# Designing a minibinder against RelE

The target is RelE, the toxin of a bacterial addiction module. The site combines its N-terminal stretch, an arginine-bearing helix and the loop that follows.

Target sequence: MPPSQLKPTPLPTARKQLRYVGSAQKDLLKFPSEVREEVAHALRVAQRGRKPLSAKPLTGDPAFKGASTLEIVEDHDTNTYRVIITVKYPEVVYVIDAFQKKSTSGISTPQKDIRRIKARLKTAAAEYAKEFKASGAK

Starting binder, 67 residues in three helices: MSEKEKEQRKIIKEAIKIIQEYEKRIGRKLSSLEMFDMVLDILLNNDIDFDSKLIRLEIKMYKKLNR

Backbone model:
Amino acid sequence: MPPSQLKPTPLPTARKQLRYVGSAQKDLLKFPSEVREEVAHALRVAQRGRKPLSAKPLTGDPAFKGASTLEIVEDHDTNTYRVIITVKYPEVVYVIDAFQKKSTSGISTPQKDIRRIKARLKTAAAEYAKEFKASGAK
Amino acid sequence: MSEKEKEQRKIIKEAIKIIQEYEKRIGRKLSSLEMFDMVLDILLNNDIDFDSKLIRLEIKMYKKLNR
């Protein structure tokens, strides 16, 4: 595409809202500033309905079927930081979980983390139904 | 660097030129995150595939050269 043919942005692209479940925001804030910045960029991409490059579908449980639950993975120093999000919903991205994995572990997602993520996905689904499918608008 | 990456970087640089003209009009410099948002919007409005790491790279390079 010739450079002079790019249309300028007349209005900002619509963005999904960003919501945090449980302690996810607090846990994310504990990450190193470089990691937080990379996660912020990834979330901006997700809020526009696109898959961030650093994200991959979470696996290891039937609840993650459909590839709408994504794991953003950021390496920093000798540590790996993971941020779990769901992009299932057209109006909102939920940040489900944020945690550090020790570099020497090599183990996939522990069962305790899987149980927490599943519980928070249910919380996000309930919050979404309440806010966006609004039974209160009777 | 692949030919796809070279082409994508050229397109991102052009988007940044558009944003630089915008900065001149409003009389202030955008933060890296603001610039990232605008590059995303330009590319999406033009239906262009992108690698967000290349966007971040080009913004970083731009900020270094224009400091």

All structures and binding outcomes here come from computation, and none has been measured. Each round edits the current lead, the best binder so far.

## Round 1: I11Y + L44I

Ile11 in binder helix 1 touches target Leu6, and Leu44 in helix 2 touches target Arg48 and Arg50. Is this pair a predicted gain, loss or wash?

Result: A gain, and both edits stay. Tyr11 keeps target Leu6, adds Met1 and Pro3, and hydrogen-bonds to the Met1 backbone, while Ile44 keeps the same partners. The tyrosine's reach may help, but neither edit is tested alone.

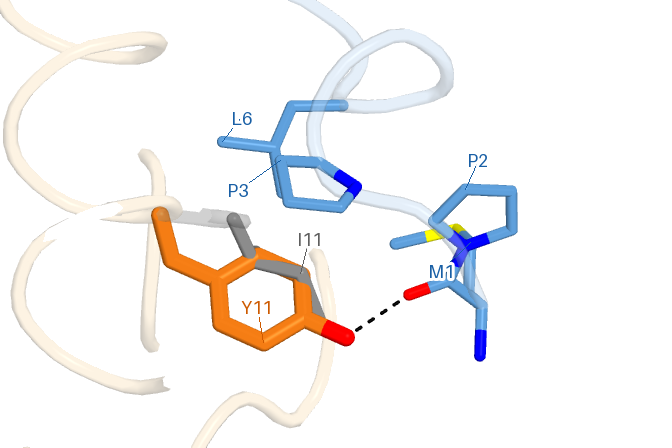
I11Y beside target Met1, Pro3 and Leu6, with the old side chain gray, the new one orange and the target blue. Only one of the repeated predictions is pictured each time, with dashes for its possible hydrogen bonds; only those that persist from model to model count as bonds in the text.

## Round 2: S52E

Ser52 in binder helix 3 grazes target Ala42 and Val45. Would the variant be expected to bind more weakly or more strongly?

Result: More strongly, and Glu52 stays. It lies against target Val45, Pro52 and Leu53 and hydrogen-bonds to Ser54 and the Leu53 backbone. Its length probably brings the loop within reach.

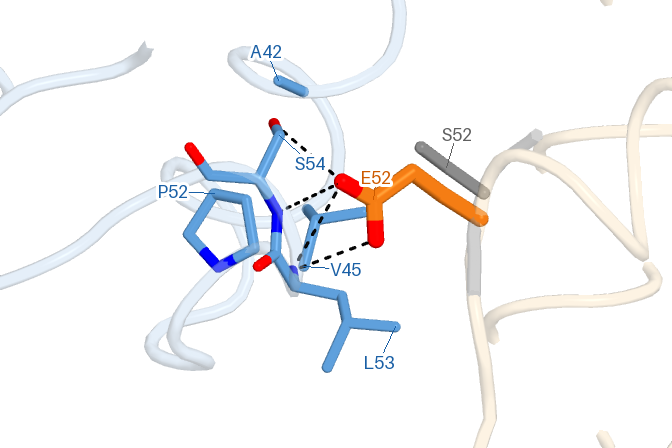
S52E with target Val45, Pro52, Leu53 and Ser54.

## Round 3: N45E

Asn45 in binder helix 2 brushes target Leu11 and Thr13. What does glutamate do to predicted affinity?

Result: Leaves it about the same, so Asn45 remains. Glu45 touches target Thr9, apparently trading one minor contact for another.

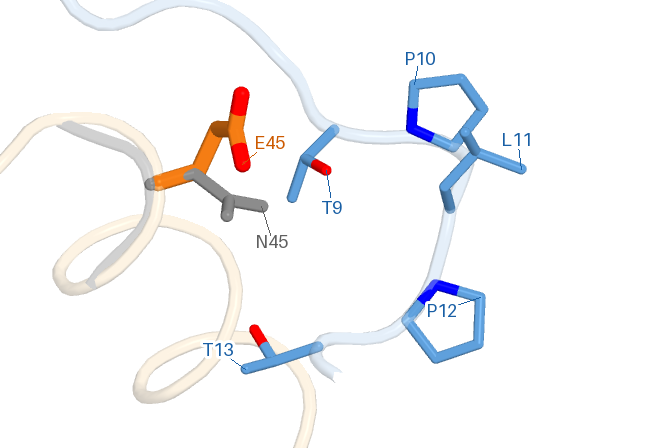
N45E with target Thr9, Leu11 and Thr13.

## Round 4: D51E

Asp51, in a binder loop, rests on target Leu53. Is modelled binding tighter, looser or the same?

Result: Looser, so Asp51 remains. Glu51 still touches target Leu53, while binder Tyr11 loses target Pro2. These contacts offer no clear explanation.

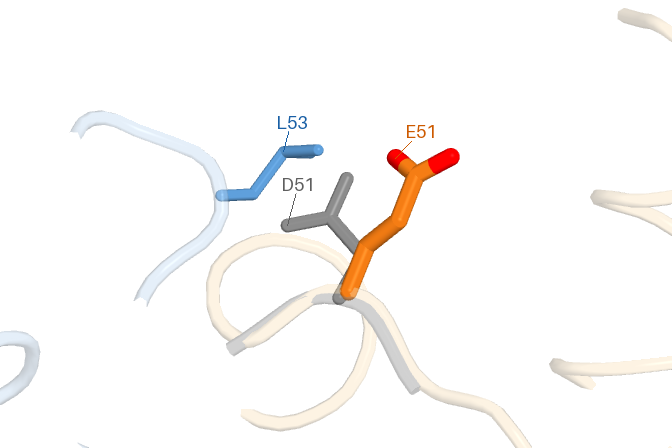
D51E beside target Leu53.

## Round 5: I18L

Ile18 in binder helix 1 meets target Leu6 and Pro8. What is the predicted outcome with leucine?

Result: No meaningful shift, so Ile18 remains. Leu18 keeps both partners, suggesting that either hydrophobic shape fits.

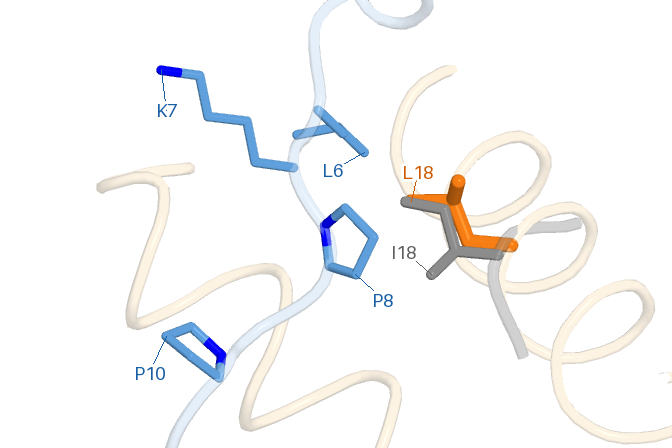
I18L with target Leu6 and Pro8.

## Round 6: F36G

Phe36 in binder helix 2 lies against target His41 and Arg44. Does the model see a gain, loss or wash?

Result: A large loss, so Phe36 remains. Gly36 hardly reaches target His41. Removing the ring probably leaves a gap, and glycine may also loosen the helix.

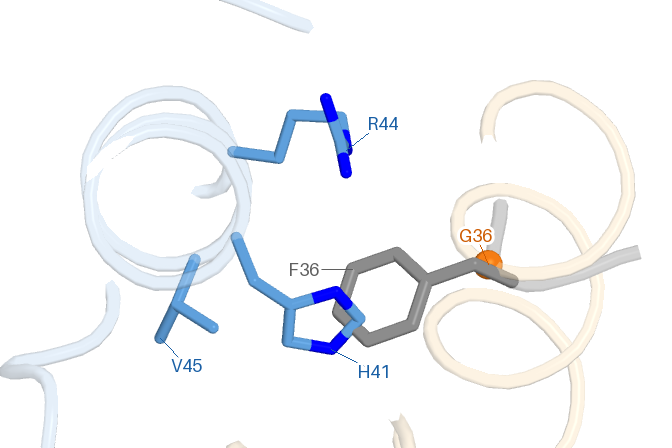
F36G with target His41, Arg44 and Val45.

## Round 7: L40Q + E52L

Leu40 in binder helix 2 touches target Arg44, Val45 and Arg48, while Glu52 hydrogen-bonds to target Leu53 and Ser54. Should the variant bind more weakly or more strongly in the model?

Result: Far more weakly, and both edits are dropped. No reliable pose emerges. A polar group at a hydrophobic contact or the missing hydrogen bonds could each be responsible.

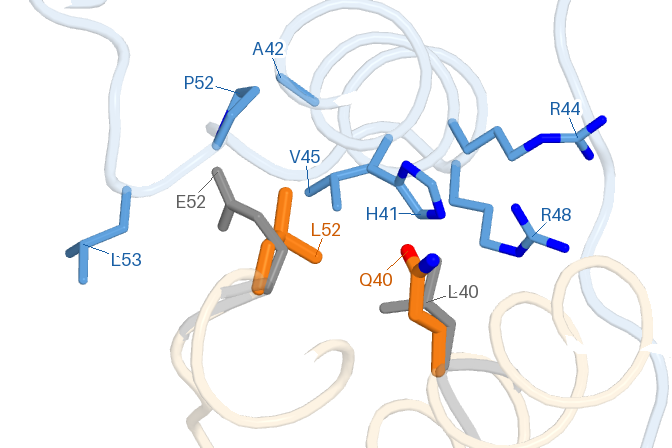
L40Q + E52L overlaid on the earlier pose, with target Arg44, Val45, Arg48 and Leu53.

## Round 8: Y22H + D41K

Tyr22 in binder helix 1 has no steady target contact. Asp41 in helix 2 touches target Pro12, hydrogen-bonds to Thr13 and salt-bridges with Arg48. What happens to computed affinity?

Result: It rises, and both edits stay. His22 also lacks a steady partner, and Lys41 lies against target Thr9 and Arg48. The contacts do not explain a gain that replaces a salt bridge with like charges, and neither edit can be credited alone.

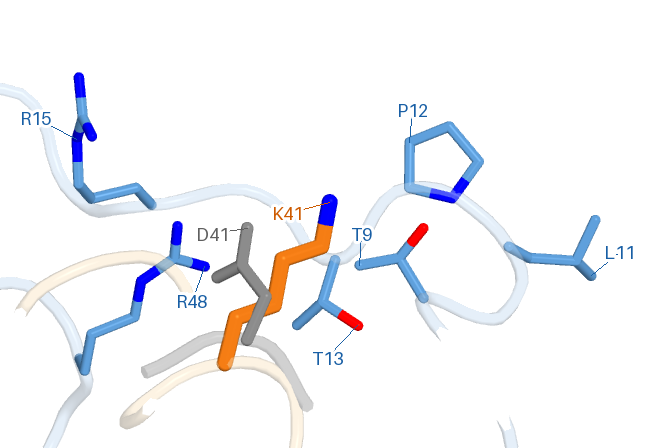
D41K with target Thr9, Thr13 and Arg48.

## Round 9: D37I + L40I

Asp37 in binder helix 2 salt-bridges with target Arg15 and Arg48, and Leu40 touches target Arg44, Val45 and Arg48. Is the predicted verdict tighter, looser or the same?

Result: Much looser, and both edits are dropped. The model cannot place this binder confidently. Lost charge pairing is a plausible cause, though Ile40 may also fit poorly.

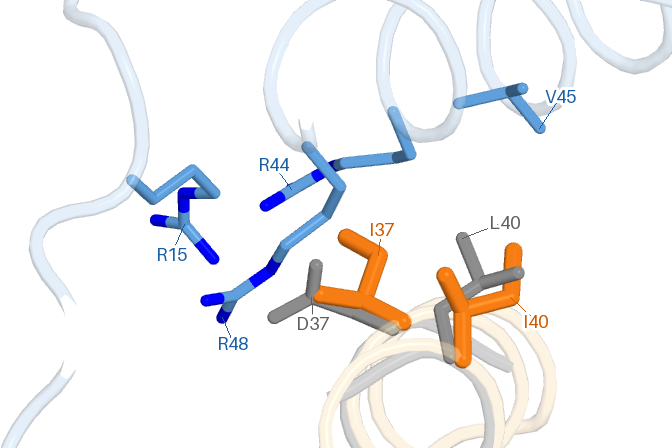
D37I + L40I overlaid on the earlier pose, with target Arg15, Val45 and Arg48.

## Round 10: F36I + F50E

Binder Phe36 covers target His41, Arg44 and Val45, and Phe50, in a binder loop, touches target Arg50. What is the computed binding outcome?

Result: A large reduction, and neither edit stays. The pose becomes uncertain. Two aromatic rings go at once, and either might matter.

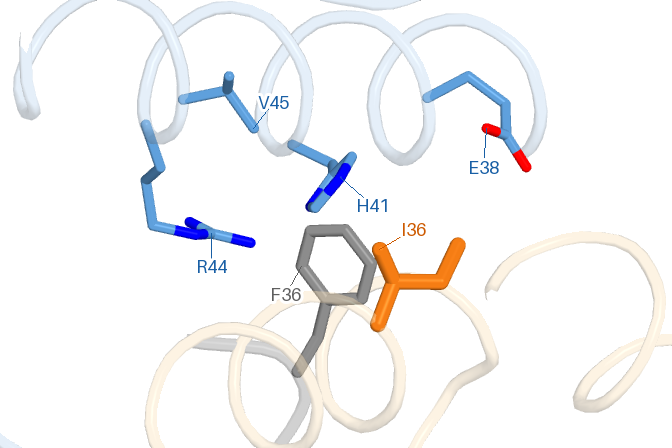
F36I with target His41, Arg44 and Val45.

## Round 11: D37W

Binder Asp37 pairs with target Arg15 and Arg48. Is tryptophan a predicted gain, loss or wash?

Result: A large loss, so Asp37 remains. No dependable pose is found. A bulky, neutral ring presumably cannot replace the two salt bridges.

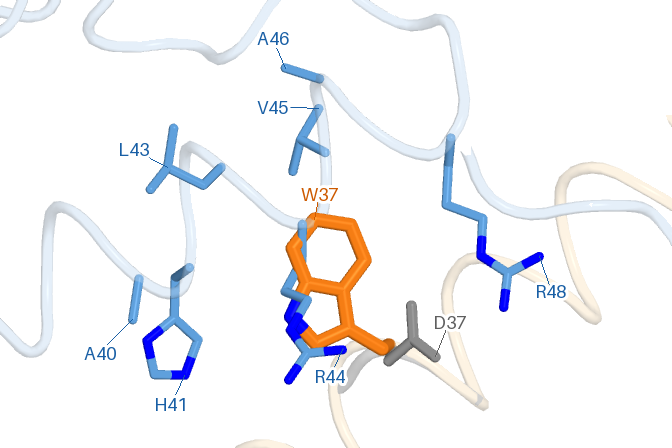
D37W overlaid on the earlier pose, with target Arg44, Val45 and Arg48.

## Round 12: E52Q

Binder Glu52 touches target Val45, Pro52 and Leu53 and hydrogen-bonds to the Leu53 backbone. Would glutamine make predicted binding weaker or stronger?

Result: Far weaker, with no trustworthy pose, so Glu52 remains. The two side chains are similar in size, which points to the charged carboxylate, a stronger hydrogen-bond acceptor.

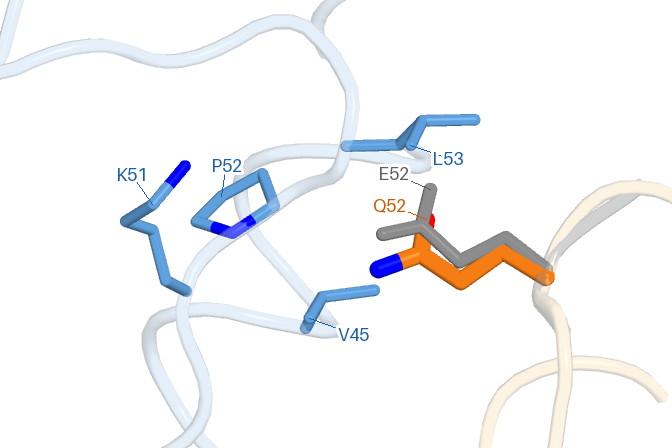
E52Q overlaid on the earlier pose, with target Val45, Pro52 and Leu53.

## Round 13: F36W

Binder Phe36 sits against target His41, Arg44 and Val45. What does tryptophan do to modelled affinity?

Result: Reduces it sharply, so Phe36 remains. The binder's placement is uncertain. Since glycine also fares badly, this spot seems to need a ring of the right size.

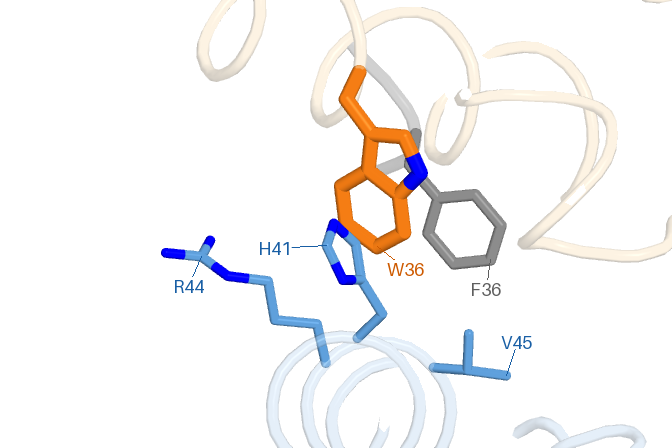
F36W with target His41, Arg44 and Val45.

## Round 14: E14L

Glu14 in binder helix 1 touches target Pro3 and Ser4. Is expected binding tighter, looser or the same?

Result: About the same, so Glu14 remains. Leu14 and binder Ile42 pick up target Leu6, but binder Tyr11 loses its hydrogen bond to target Met1. These changes may cancel.

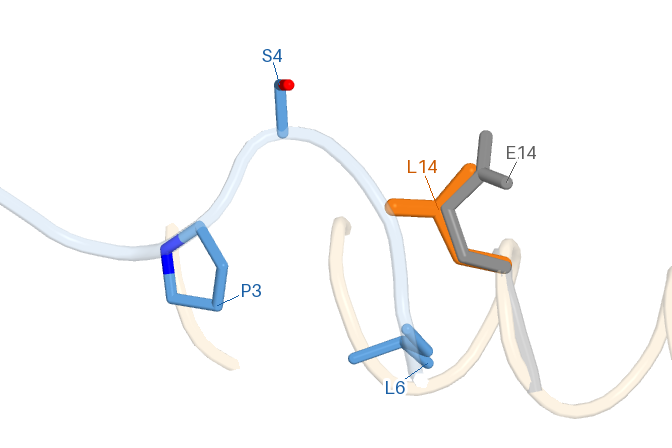
E14L with target Pro3, Ser4 and Leu6.

## Round 15: D37V

Binder Asp37 bridges target Arg15 and Arg48. What is the predicted outcome with valine?

Result: A large reduction, with no credible pose, so Asp37 remains. Small and large neutral replacements both fare badly, suggesting that charge is what counts.

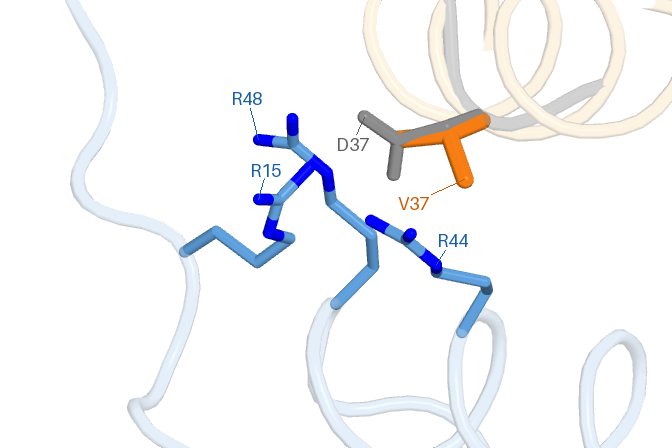
D37V overlaid on the earlier pose, with target Arg15, Arg44 and Arg48.

## Round 16: Y11H + F36M

Binder Tyr11 touches target Met1, Pro3 and Leu6 and hydrogen-bonds to the Met1 backbone. Binder Phe36 covers target His41, Arg44 and Val45. Is this a computed gain, loss or wash?

Result: A large loss, and both edits are dropped. The pose is unresolved. Histidine may fall short of target Met1, and methionine lacks a flat ring, but their effects cannot be separated.

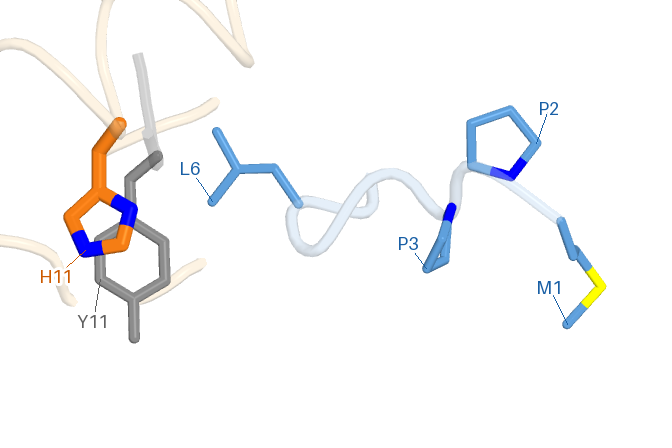
Y11H with target Met1, Pro3 and Leu6.

## Round 17: E52L

Binder Glu52 rests on target Val45, Pro52 and Leu53, hydrogen-bonding to the Leu53 backbone. Would leucine alone be expected to weaken or strengthen binding?

Result: Weaken it greatly, with no reliable pose, so Glu52 remains. Leucine's side chain cannot hydrogen-bond, and this edit could suffice to explain round 7.

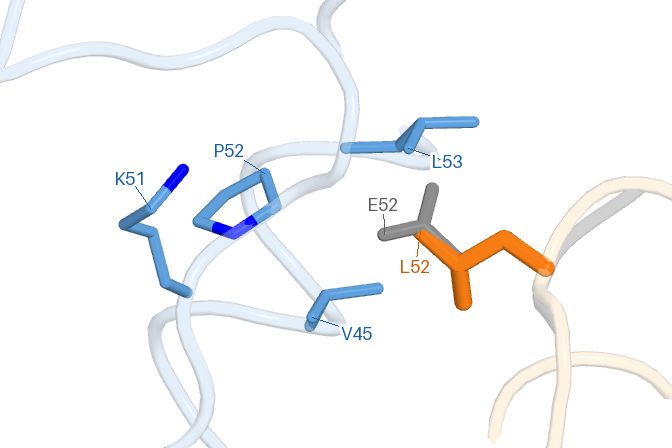
E52L overlaid on the earlier pose, with target Val45, Pro52 and Leu53.

## Round 18: F50Y

Binder Phe50 touches target Arg50. What does an added hydroxyl do to predicted affinity?

Result: Raises it, and Tyr50 stays. It only skims target Val45 and Arg50, so the contacts leave the gain unexplained.

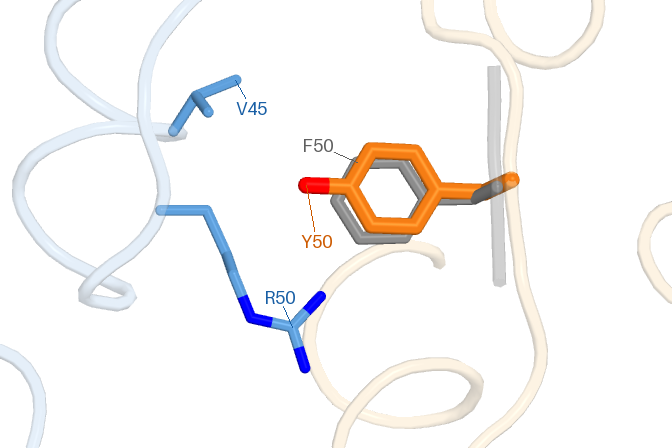
F50Y with target Val45 and Arg50.

## Round 19: L40A

Binder Leu40 lies against target Val45 and Arg48. Is modelled binding tighter, looser or the same with alanine?

Result: Much looser, with no settled pose, so Leu40 remains. Alanine is probably too short to fill this hydrophobic contact.

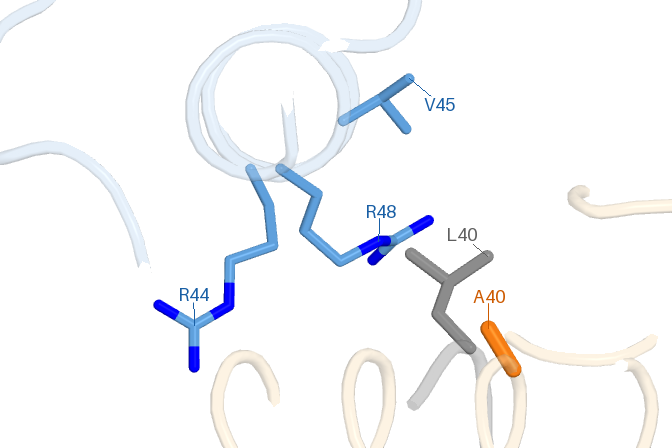
L40A with target Arg44, Val45 and Arg48.

## What this target wants

The best design comes from round 18 and carries I11Y + Y22H + D41K + L44I + F50Y + S52E. It is predicted to bind far better than the start, with a confidently modelled interface.

Final sequence: MSEKEKEQRKYIKEAIKIIQEHEKRIGRKLSSLEMFDMVLKILINNDIDYDEKLIRLEIKMYKKLNR

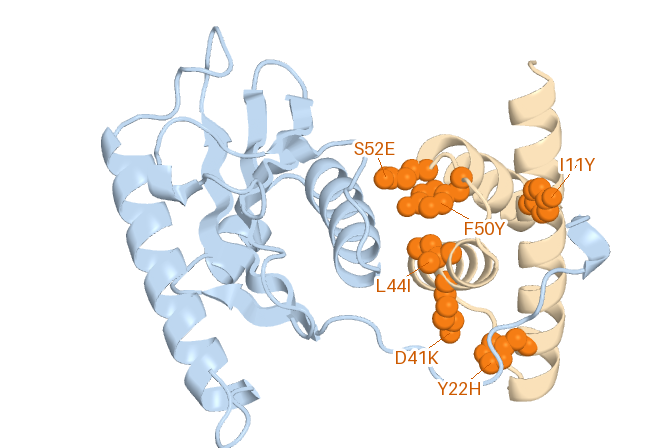
The final complex, with the target pale blue, the binder pale orange and the changed side chains as orange spheres.

In binder helix 2, the predictions favor phenylalanine at 36 against target His41, Arg44 and Val45, a negative Asp37 between target Arg15 and Arg48, and a hydrophobic Leu40 on target Val45 and Arg48. In helix 3, they favor glutamate at 52, reaching the target Leu53 backbone. Binder Arg56, never varied, salt-bridges with target Glu37 and Glu38.

The preceding binder loop does better with tyrosine than phenylalanine at 50, and with aspartate than glutamate at 51. Tyr11 covers the target's N-terminus, though it arrives in a paired edit, as do His22, Lys41 and Ile44. Binder positions 14, 18 and 45 tolerate the one substitution tried at each.

The predictions argue against shrinking or enlarging the binder's Phe36, replacing Asp37 with a hydrophobic residue, shortening Leu40, or swapping Glu52 for glutamine or leucine.